# Editing a nanobody against an Amnibacterium nucleotidyltransferase

The target is a nucleotidyltransferase from Amnibacterium, possibly a single domain of it: MAVAIGSPQDADLVTGSSGRPRLLRWHARTYRVTDAPTPLEDALASMTTHPLPVHGWRFQGTCTHDGETLVFDVVALGAGWRVLKTYA

The starting nanobody, numbered sequentially along its chain, is: DVQLVESGGGLVQPGGSLRLSCAASGFTFSSYVMGWFRQAPGKEREFIGAIFARDSFPYYAVSEKGRFTISRDNSKNTLYLQMNSLRPEDTAVYYCAASPRPGSISEDPSDYDYWGQGTLVTVSS

The two are predicted to dock like this:
């Protein structure tokens, strides 16, 4: 069943054959992954005494249009992805 | 029942062009990520590119930049692959595939639930 998409925090992700992110579409912009993504599950698990079954990634992305570079924390939510936080 | 049917394959000379179509039925076409793969004899299935459901933005494998164009027509439930400047190395069976996850394009064939039977493209002098 498809989930409706279109909120400002919703994102689309391209993953490689190993499941790691290669490209992020967010806010109508395209960011190419430019580092080695790390699983977000490990970082988020350390913030609580309970295991969190969060599926997500932290990676650096560079906008293909203007070179804007941010670090993104993204999580799987429903049938899609959501950007939790960005860092400049 | 989900069905994907590719068409448009055939024999073409090097430098030529072909347009492939993939007719889809049995699901809400506009809500699926749609992709193209190919398989040359003796090789593993290779990702060509795919198109997001949210905004129909196409993503291409790095090696295919500039020669191929993916598009979709949601009113006709049809995915397209325009191939230009064809080379003998493009000879393969071409498959369309569908993923029920609208927010993700994967280059991994195992992430696609539905597949067509394929259409043969032969690029030869």
């Amino acid at each position: 069943m498809a989930v409706a998409i279109g909120s400002p925090q919703d994102a689309d992700l391209v993953t490689g054959s190993s499941g790691r992110p290669r490209l992020l579409r967010w806010h109508a912009r395209t960011y190419r992954v430019t580092d080695a993504p790390t699983p977000l599950e490990d970082a988020l698990a350390s913030m609580t005494t309970h295991p969190l079954p969060v599926h997500g990634w932290r990676f650096q992305g560079t906008c293909t249009h203007d070179g804007e570079t941010l670090v993104f924390d993204v999580v799987a939510l429903g049938a899609g992805w959501r950007v939790l936080k960005t860092y400049a | 029942d989900v069905q994907l049917v590719e068409s448009g394959g055939g024999l073409v000379q090097p430098g030529g062009s072909l347009r492939l179509s993939c007719a889809a039925s049995g699901f809400t076409f506009s809500s699926y990520v749609m992709g193209w793969f190919r398989q040359a004899p003796g090789k593993e299935r290779e990702f060509i590119g795919a198109i997001f459901a949210r905004d129909s933005f196409p993503y291409y494998a790095v090696s295919e930049k500039g020669r191929f164009t993916i598009s979709r027509d949601n009113s006709k439930n049809t995915l397209y692959l325009q191939m230009n400047s064809l080379r003998p190395e493009d000879t393969a069976v071409y498959y369309c595939a569908a993923s029920p996850r609208p927010g993700s394009i994967s280059e991994d064939p195992s992430d696609y639930d539905y597949w067509g039977q394929g259409t043969l493209v032969t690029v030869s002098s």

All structures and binding effects described here are computed predictions, not experimental findings.

## Candidate 1

Should F52K/P102I count as a gain-of-binding variant? No, it is predicted to lose binding heavily. In the starting design, F52 in CDR2 rests against target D12, L13, V14 and R25, while P102 in CDR3 meets target A79. The variant has no reliably modelled pose. Lysine may fit poorly beside hydrophobic residues and an arginine, but the edits cannot be separated. The starting design remains the current lead.

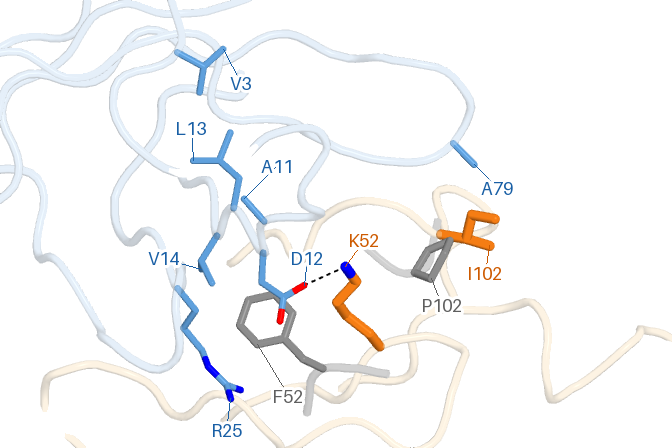
F52K/P102I near target D12, V14, R25 and A79, with old side chains gray, new ones orange and target residues blue. These views use one predicted model apiece and draw its polar contacts as dashes; a bond that most other predictions lack is treated as absent in the text.

## Candidate 2

If S31V/R54Y/Y59R were the only difference from the current lead, would binding stay the same? No, predicted binding falls sharply. S31 in CDR1 has no stable target contact, but in CDR2, R54 forms salt bridges with target D10 and D12, and Y59 covers target V14 and L23. The variant cannot be placed with confidence, perhaps because it removes a charge from an acidic patch and adds one to a hydrophobic patch.

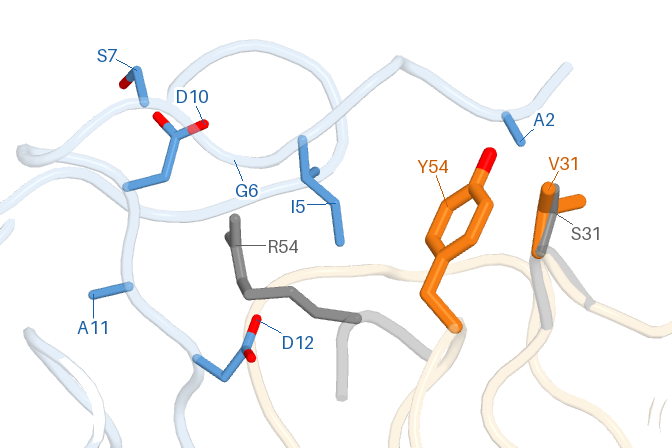
R54Y and S31V, overlaid on the earlier pose, near target I5, D10 and D12.

## Candidate 3

Does G103S/E107D affect how the nanobody binds? It seems to: predicted binding improves. In CDR3, S103 keeps glycine's backbone hydrogen bond to target L13 and adds packing and a hydrogen bond with target D12. The shorter D107 retains the salt bridge to target R22, trading a backbone bond with target T15 for a bond to the backbone of target S17. Either edit could be responsible, and both enter the current lead.

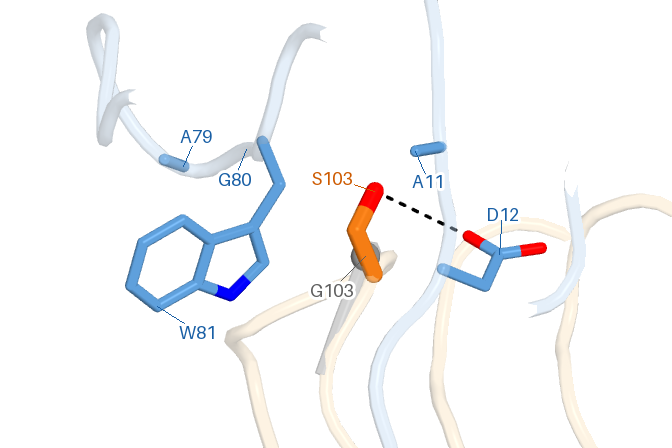
G103S beside target A11, D12, G80 and W81.

## Candidate 4

Would dropping I105F from the panel mean missing a better binder? No, modelled binding declines steeply. I105 in CDR3 lies against target V14 and makes backbone hydrogen bonds with target L13 and T15. Phenylalanine preserves all of these, but nearby, binder S103 loses its bond to target D12 and gains one to the backbone of target W81. The bulky ring may shift the loop, though the contacts hardly explain so large a loss.

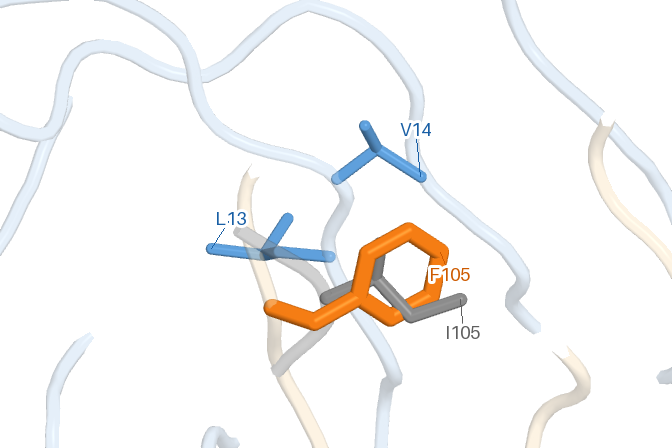
I105F beside target L13 and V14.

## Candidate 5

Is the F52Y/R54N/D107G version a better binder than the current lead? No, it is predicted to be much poorer. The edits add a hydroxyl to the ring against target V14 and remove the charges that pair with target D10, D12 and R22. No dependable pose emerges, and losing salt bridges in two loops at once is a plausible cause.

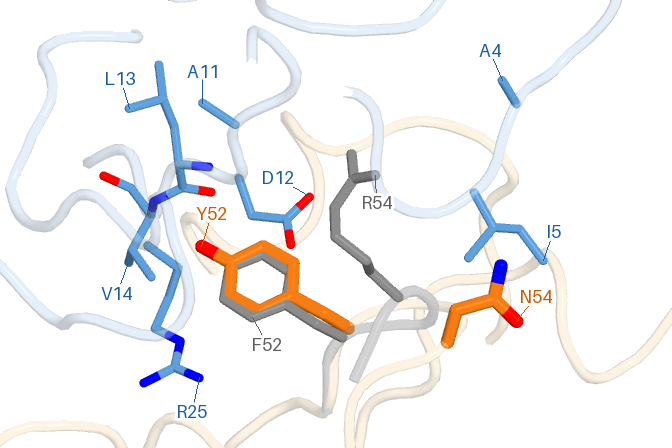
F52Y and R54N, overlaid on the earlier pose, near target D12, V14 and R25.

## Candidate 6

Is F52M/Y59N bad news for binding? Yes, very bad news in the prediction. The binder's F52 and Y59 both touch target V14, and replacing them leaves no convincing pose. Flexible methionine and small, polar asparagine probably cannot supply the broad packing surface of two aromatic rings.

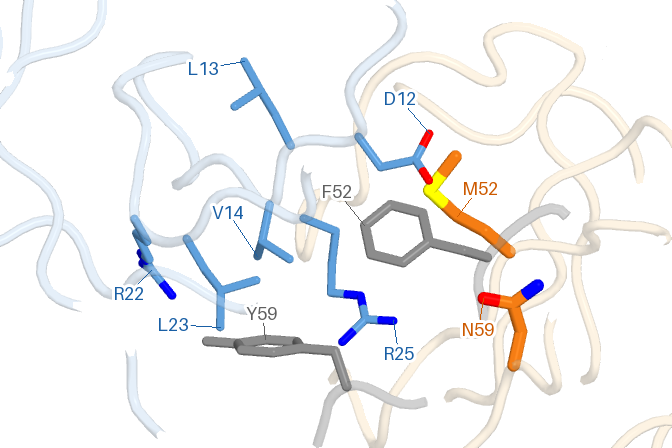
F52M/Y59N, overlaid on the earlier pose, near target V14, L23 and R25.

## Candidate 7

Should S104T be considered a gain-of-binding variant? Yes, it gains predicted binding. Threonine keeps the hydrogen bond that this CDR3 serine makes to target W81 and adds packing against target T15. Its extra methyl group probably improves the fit without sacrificing the hydroxyl. S104T joins the current lead.

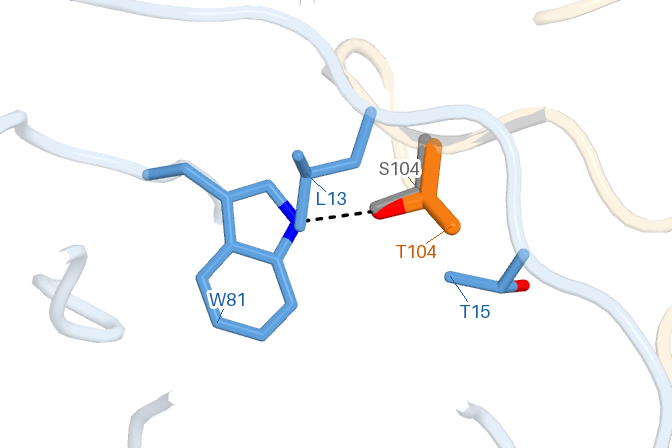
S104T among target L13, T15 and W81.

## Candidate 8

With R54D/S103G as the only difference, would binding remain the same? No, it is expected to decrease greatly. The binder's R54 pairs with target D10 and D12, whereas D54 bridges to target R25 but puts a negative charge close to D12. Binder G103 also gives up serine's contacts with that aspartate. Together, the edits seem to leave the acidic patch poorly matched.

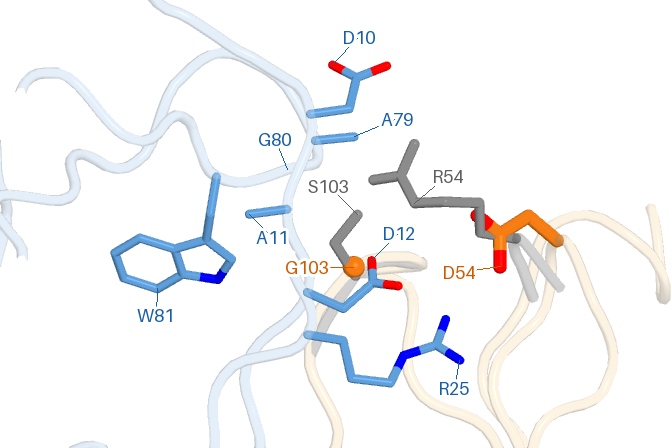
R54D/S103G near target D10, D12 and R25.

## Candidate 9

Does S103G/D107E/Y112W change binding? It doesn't appear to in the prediction. Binder G103 loses the contacts with target D12, while E107 makes a backbone bond with target T15, packs against G16 and pairs with R22. Binder position 112 has no lasting contact either way. A loss and a gain may cancel, and the current lead is unchanged.

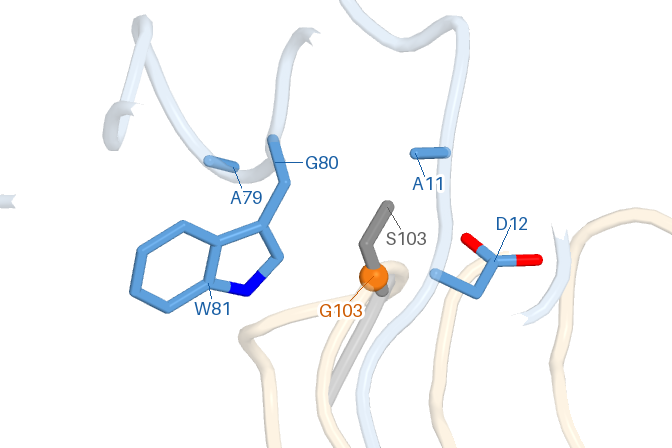
S103G near target A11, D12 and G80.

## Candidate 10

If we set F57Q/I105L aside, would we miss a better binder? No, its computed binding is about the same. In CDR2, F57 leans on target R25, which glutamine only grazes. Binder L105 reproduces isoleucine's backbone bonds and its packing against target V14. This suggests that a similarly sized aliphatic residue serves at 105 and that the ring at 57 is dispensable. Neither edit is carried forward.

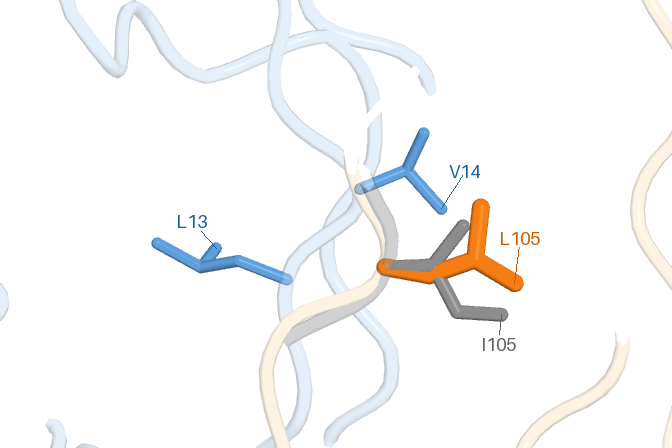
I105L beside target L13 and V14.

## Candidate 11

Does the D108N version bind better than the current lead? No, they are predicted to be on par. Neither aspartate nor asparagine at this CDR3 position holds a steady target contact here, which probably explains why removing the charge matters little. The current lead keeps D108.

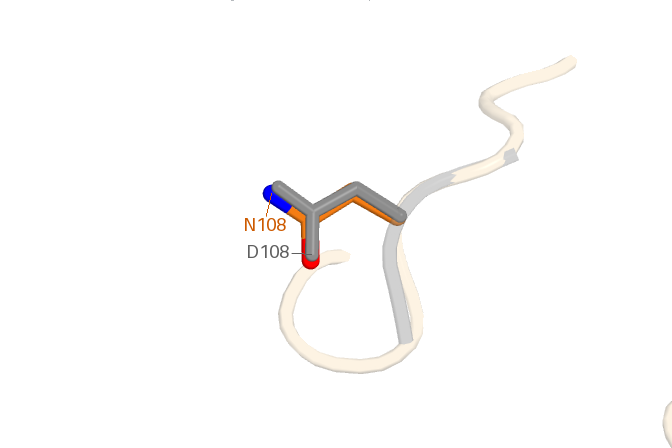
D108N, with no target residue close enough to be drawn.

## Candidate 12

Is R54K/T104S bad news for the nanobody? Yes, predicted binding is far weaker. Binder K54 keeps the salt bridge to target D12 but not to D10, perhaps because lysine lacks arginine's broad charged group. Binder S104 loses the packing against target T15. Undoing the helpful S104T likely explains part of the decline, so lysine's share is uncertain.

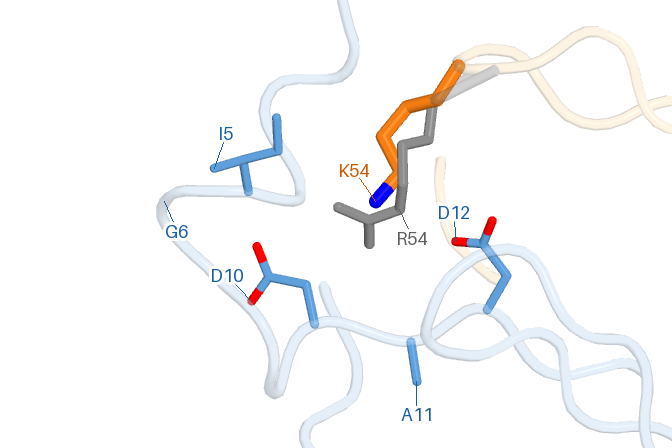
R54K near target D10, A11 and D12.

## Candidate 13

Does R54H/D55N/I105D qualify as a gain-of-binding variant? No, it shows a large predicted loss. The edits remove the charges that pair binder R54 with target D10 and D12, and binder D55 with target R25. They also put an acid where isoleucine meets hydrophobic target V14. Any of these could hurt, and there is no trustworthy pose to help distinguish them.

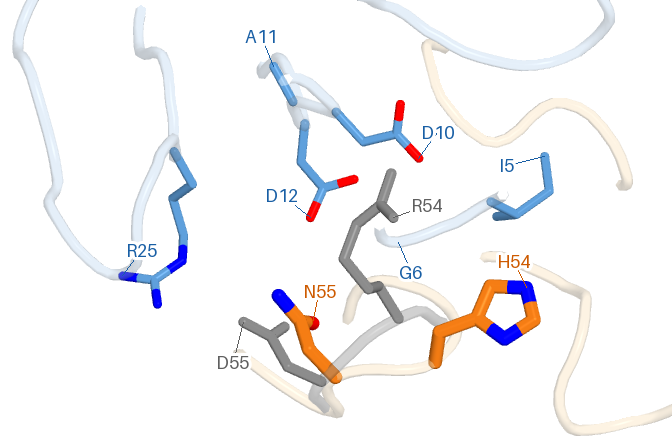
R54H and D55N, overlaid on the earlier pose, near target D10, D12 and R25.

## Candidate 14

Would binding stay the same if S103R/D107E/D108N were the only change? No, it is predicted to increase. Binder R103 forms a salt bridge with target D12, bonds to the backbone of A11 and packs against G80. Binder E107 engages target T15, G16 and R22, and N108 bonds to the backbone of target S17. Meanwhile, binder R54 loses its bridge to target D10, so R103 may be taking over at the acidic patch. D108N was neutral alone, but the contributions here remain unresolved. All three edits enter the current lead.

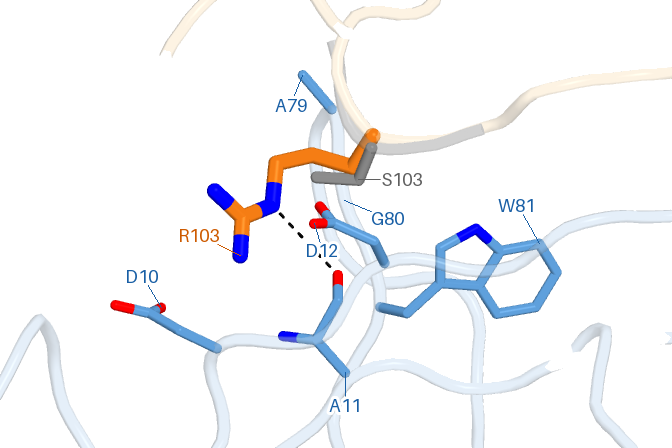
S103R among target D10, A11, D12 and G80.

## Candidate 15

Does Y59I/R103I/N108S make a difference to binding? It seems to: modelled binding weakens drastically. Binder I59 still touches target V14 and L23, but I103 loses arginine's interactions with target A11 and D12, and S108 scarcely reaches target S17. The lost polar contacts may matter, as may the smaller side chain at 59.

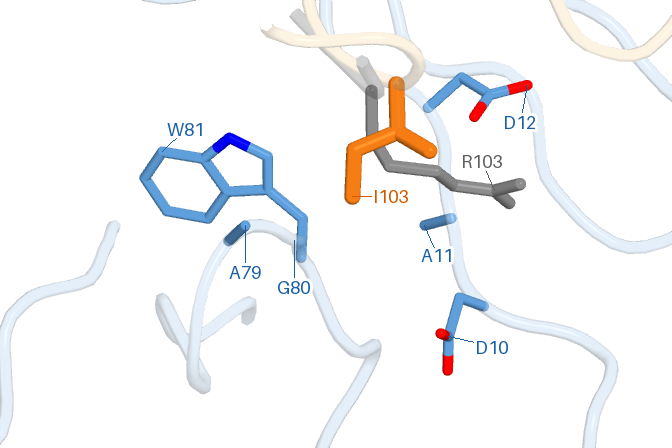
R103I near target D12, A79 and G80.

## Candidate 16

Would leaving out S106V cost us a better binder? No, predicted binding drops sharply. S106 in CDR3 only brushes target T15 and G16, and valine likewise brushes T15, so the contacts do not explain the result. A branched side chain might disturb the loop between binder I105 and E107, which both bond to the target backbone.

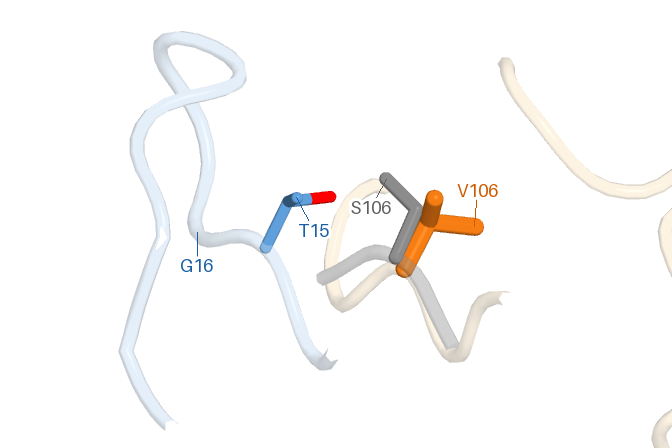
S106V beside target T15 and G16.

## Candidate 17

Is Y59M/T104L/I105M a better binder than the current lead? No, it is computed to be far poorer. Binder M59 keeps contact with target L23 but loses V14. Binder L104 packs against target L13, T15 and W81 but cannot make threonine's hydrogen bond, while M105 preserves isoleucine's contacts. Extra hydrophobic contact apparently fails to repay the losses.

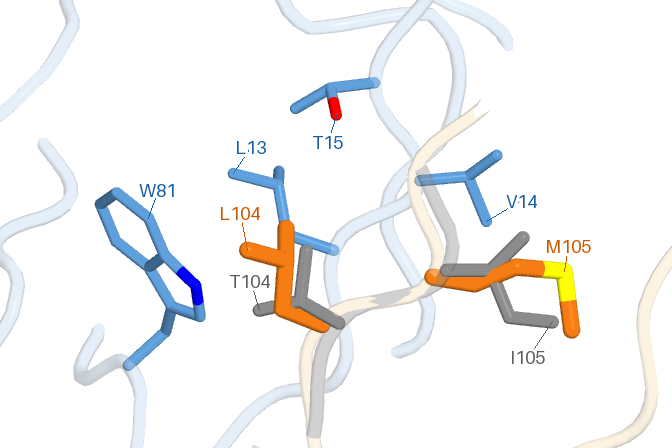
T104L and I105M beside target L13, V14, T15 and W81.

## Candidate 18

Does R103G/N108D spell bad news for binding? Yes, predicted binding is weaker. Binder G103 makes backbone bonds with target L13 and A79 but has no side chain for target D12, and D108 lets go of target S17. Binder R54 regains its bridge to target D10, which may cushion the loss.

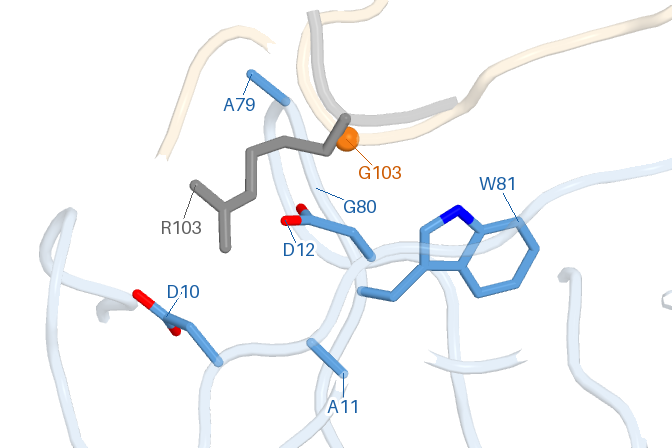
R103G near target D10, D12 and A79.

## Candidate 19

Should Y59D/R103V be called a gain-of-binding variant? No, its predicted binding is much weaker. Binder D59 abandons target V14 and L23, and F52 also loses contact with V14. Binder V103 touches target D12 and G80 but cannot form a salt bridge. The pair seems to mismatch both the hydrophobic patch and the acidic one.

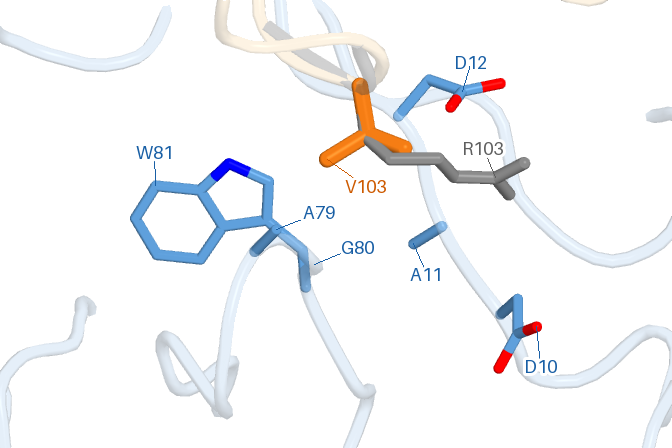
R103V near target A11, D12 and G80.

## What the target wants from a binder

Candidate 14 is the best design overall, with far better predicted binding than the start. It differs from the start by G103R/S104T/D108N, since position 107 has returned to glutamate.

Its sequence is: DVQLVESGGGLVQPGGSLRLSCAASGFTFSSYVMGWFRQAPGKEREFIGAIFARDSFPYYAVSEKGRFTISRDNSKNTLYLQMNSLRPEDTAVYYCAASPRPRTISENPSDYDYWGQGTLVTVSS

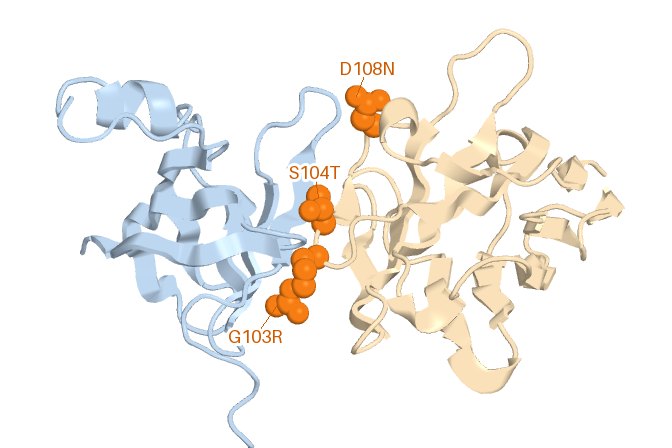
The final complex, with the target pale blue, the binder pale orange and side chains that differ from the start as orange spheres.

The predictions favor a CDR3 whose backbone pairs with the target strand at L13 and T15 through binder positions 103, 105 and 107. Along this loop, they favor arginine at 103 for target D12, threonine at 104 for target W81, and isoleucine or perhaps leucine at 105 for target V14. Serine at 106, an acid at 107 facing target R22, and asparagine at 108 beside target S17 complete the preferred loop.

In CDR2, the favored designs keep aromatic F52 and Y59 over target V14, and D55 opposite target R25, while F57 appears more negotiable. They also keep R54: although its contacts fade once R103 is present, every candidate that replaces it fares much worse, always alongside other edits.

The predictions argue most directly against phenylalanine at 105 and valine at 106. Combined edits also caution against replacing the residues at 52 and 59, putting hydrophobic side chains at 103, or giving up the hydroxyl at 104.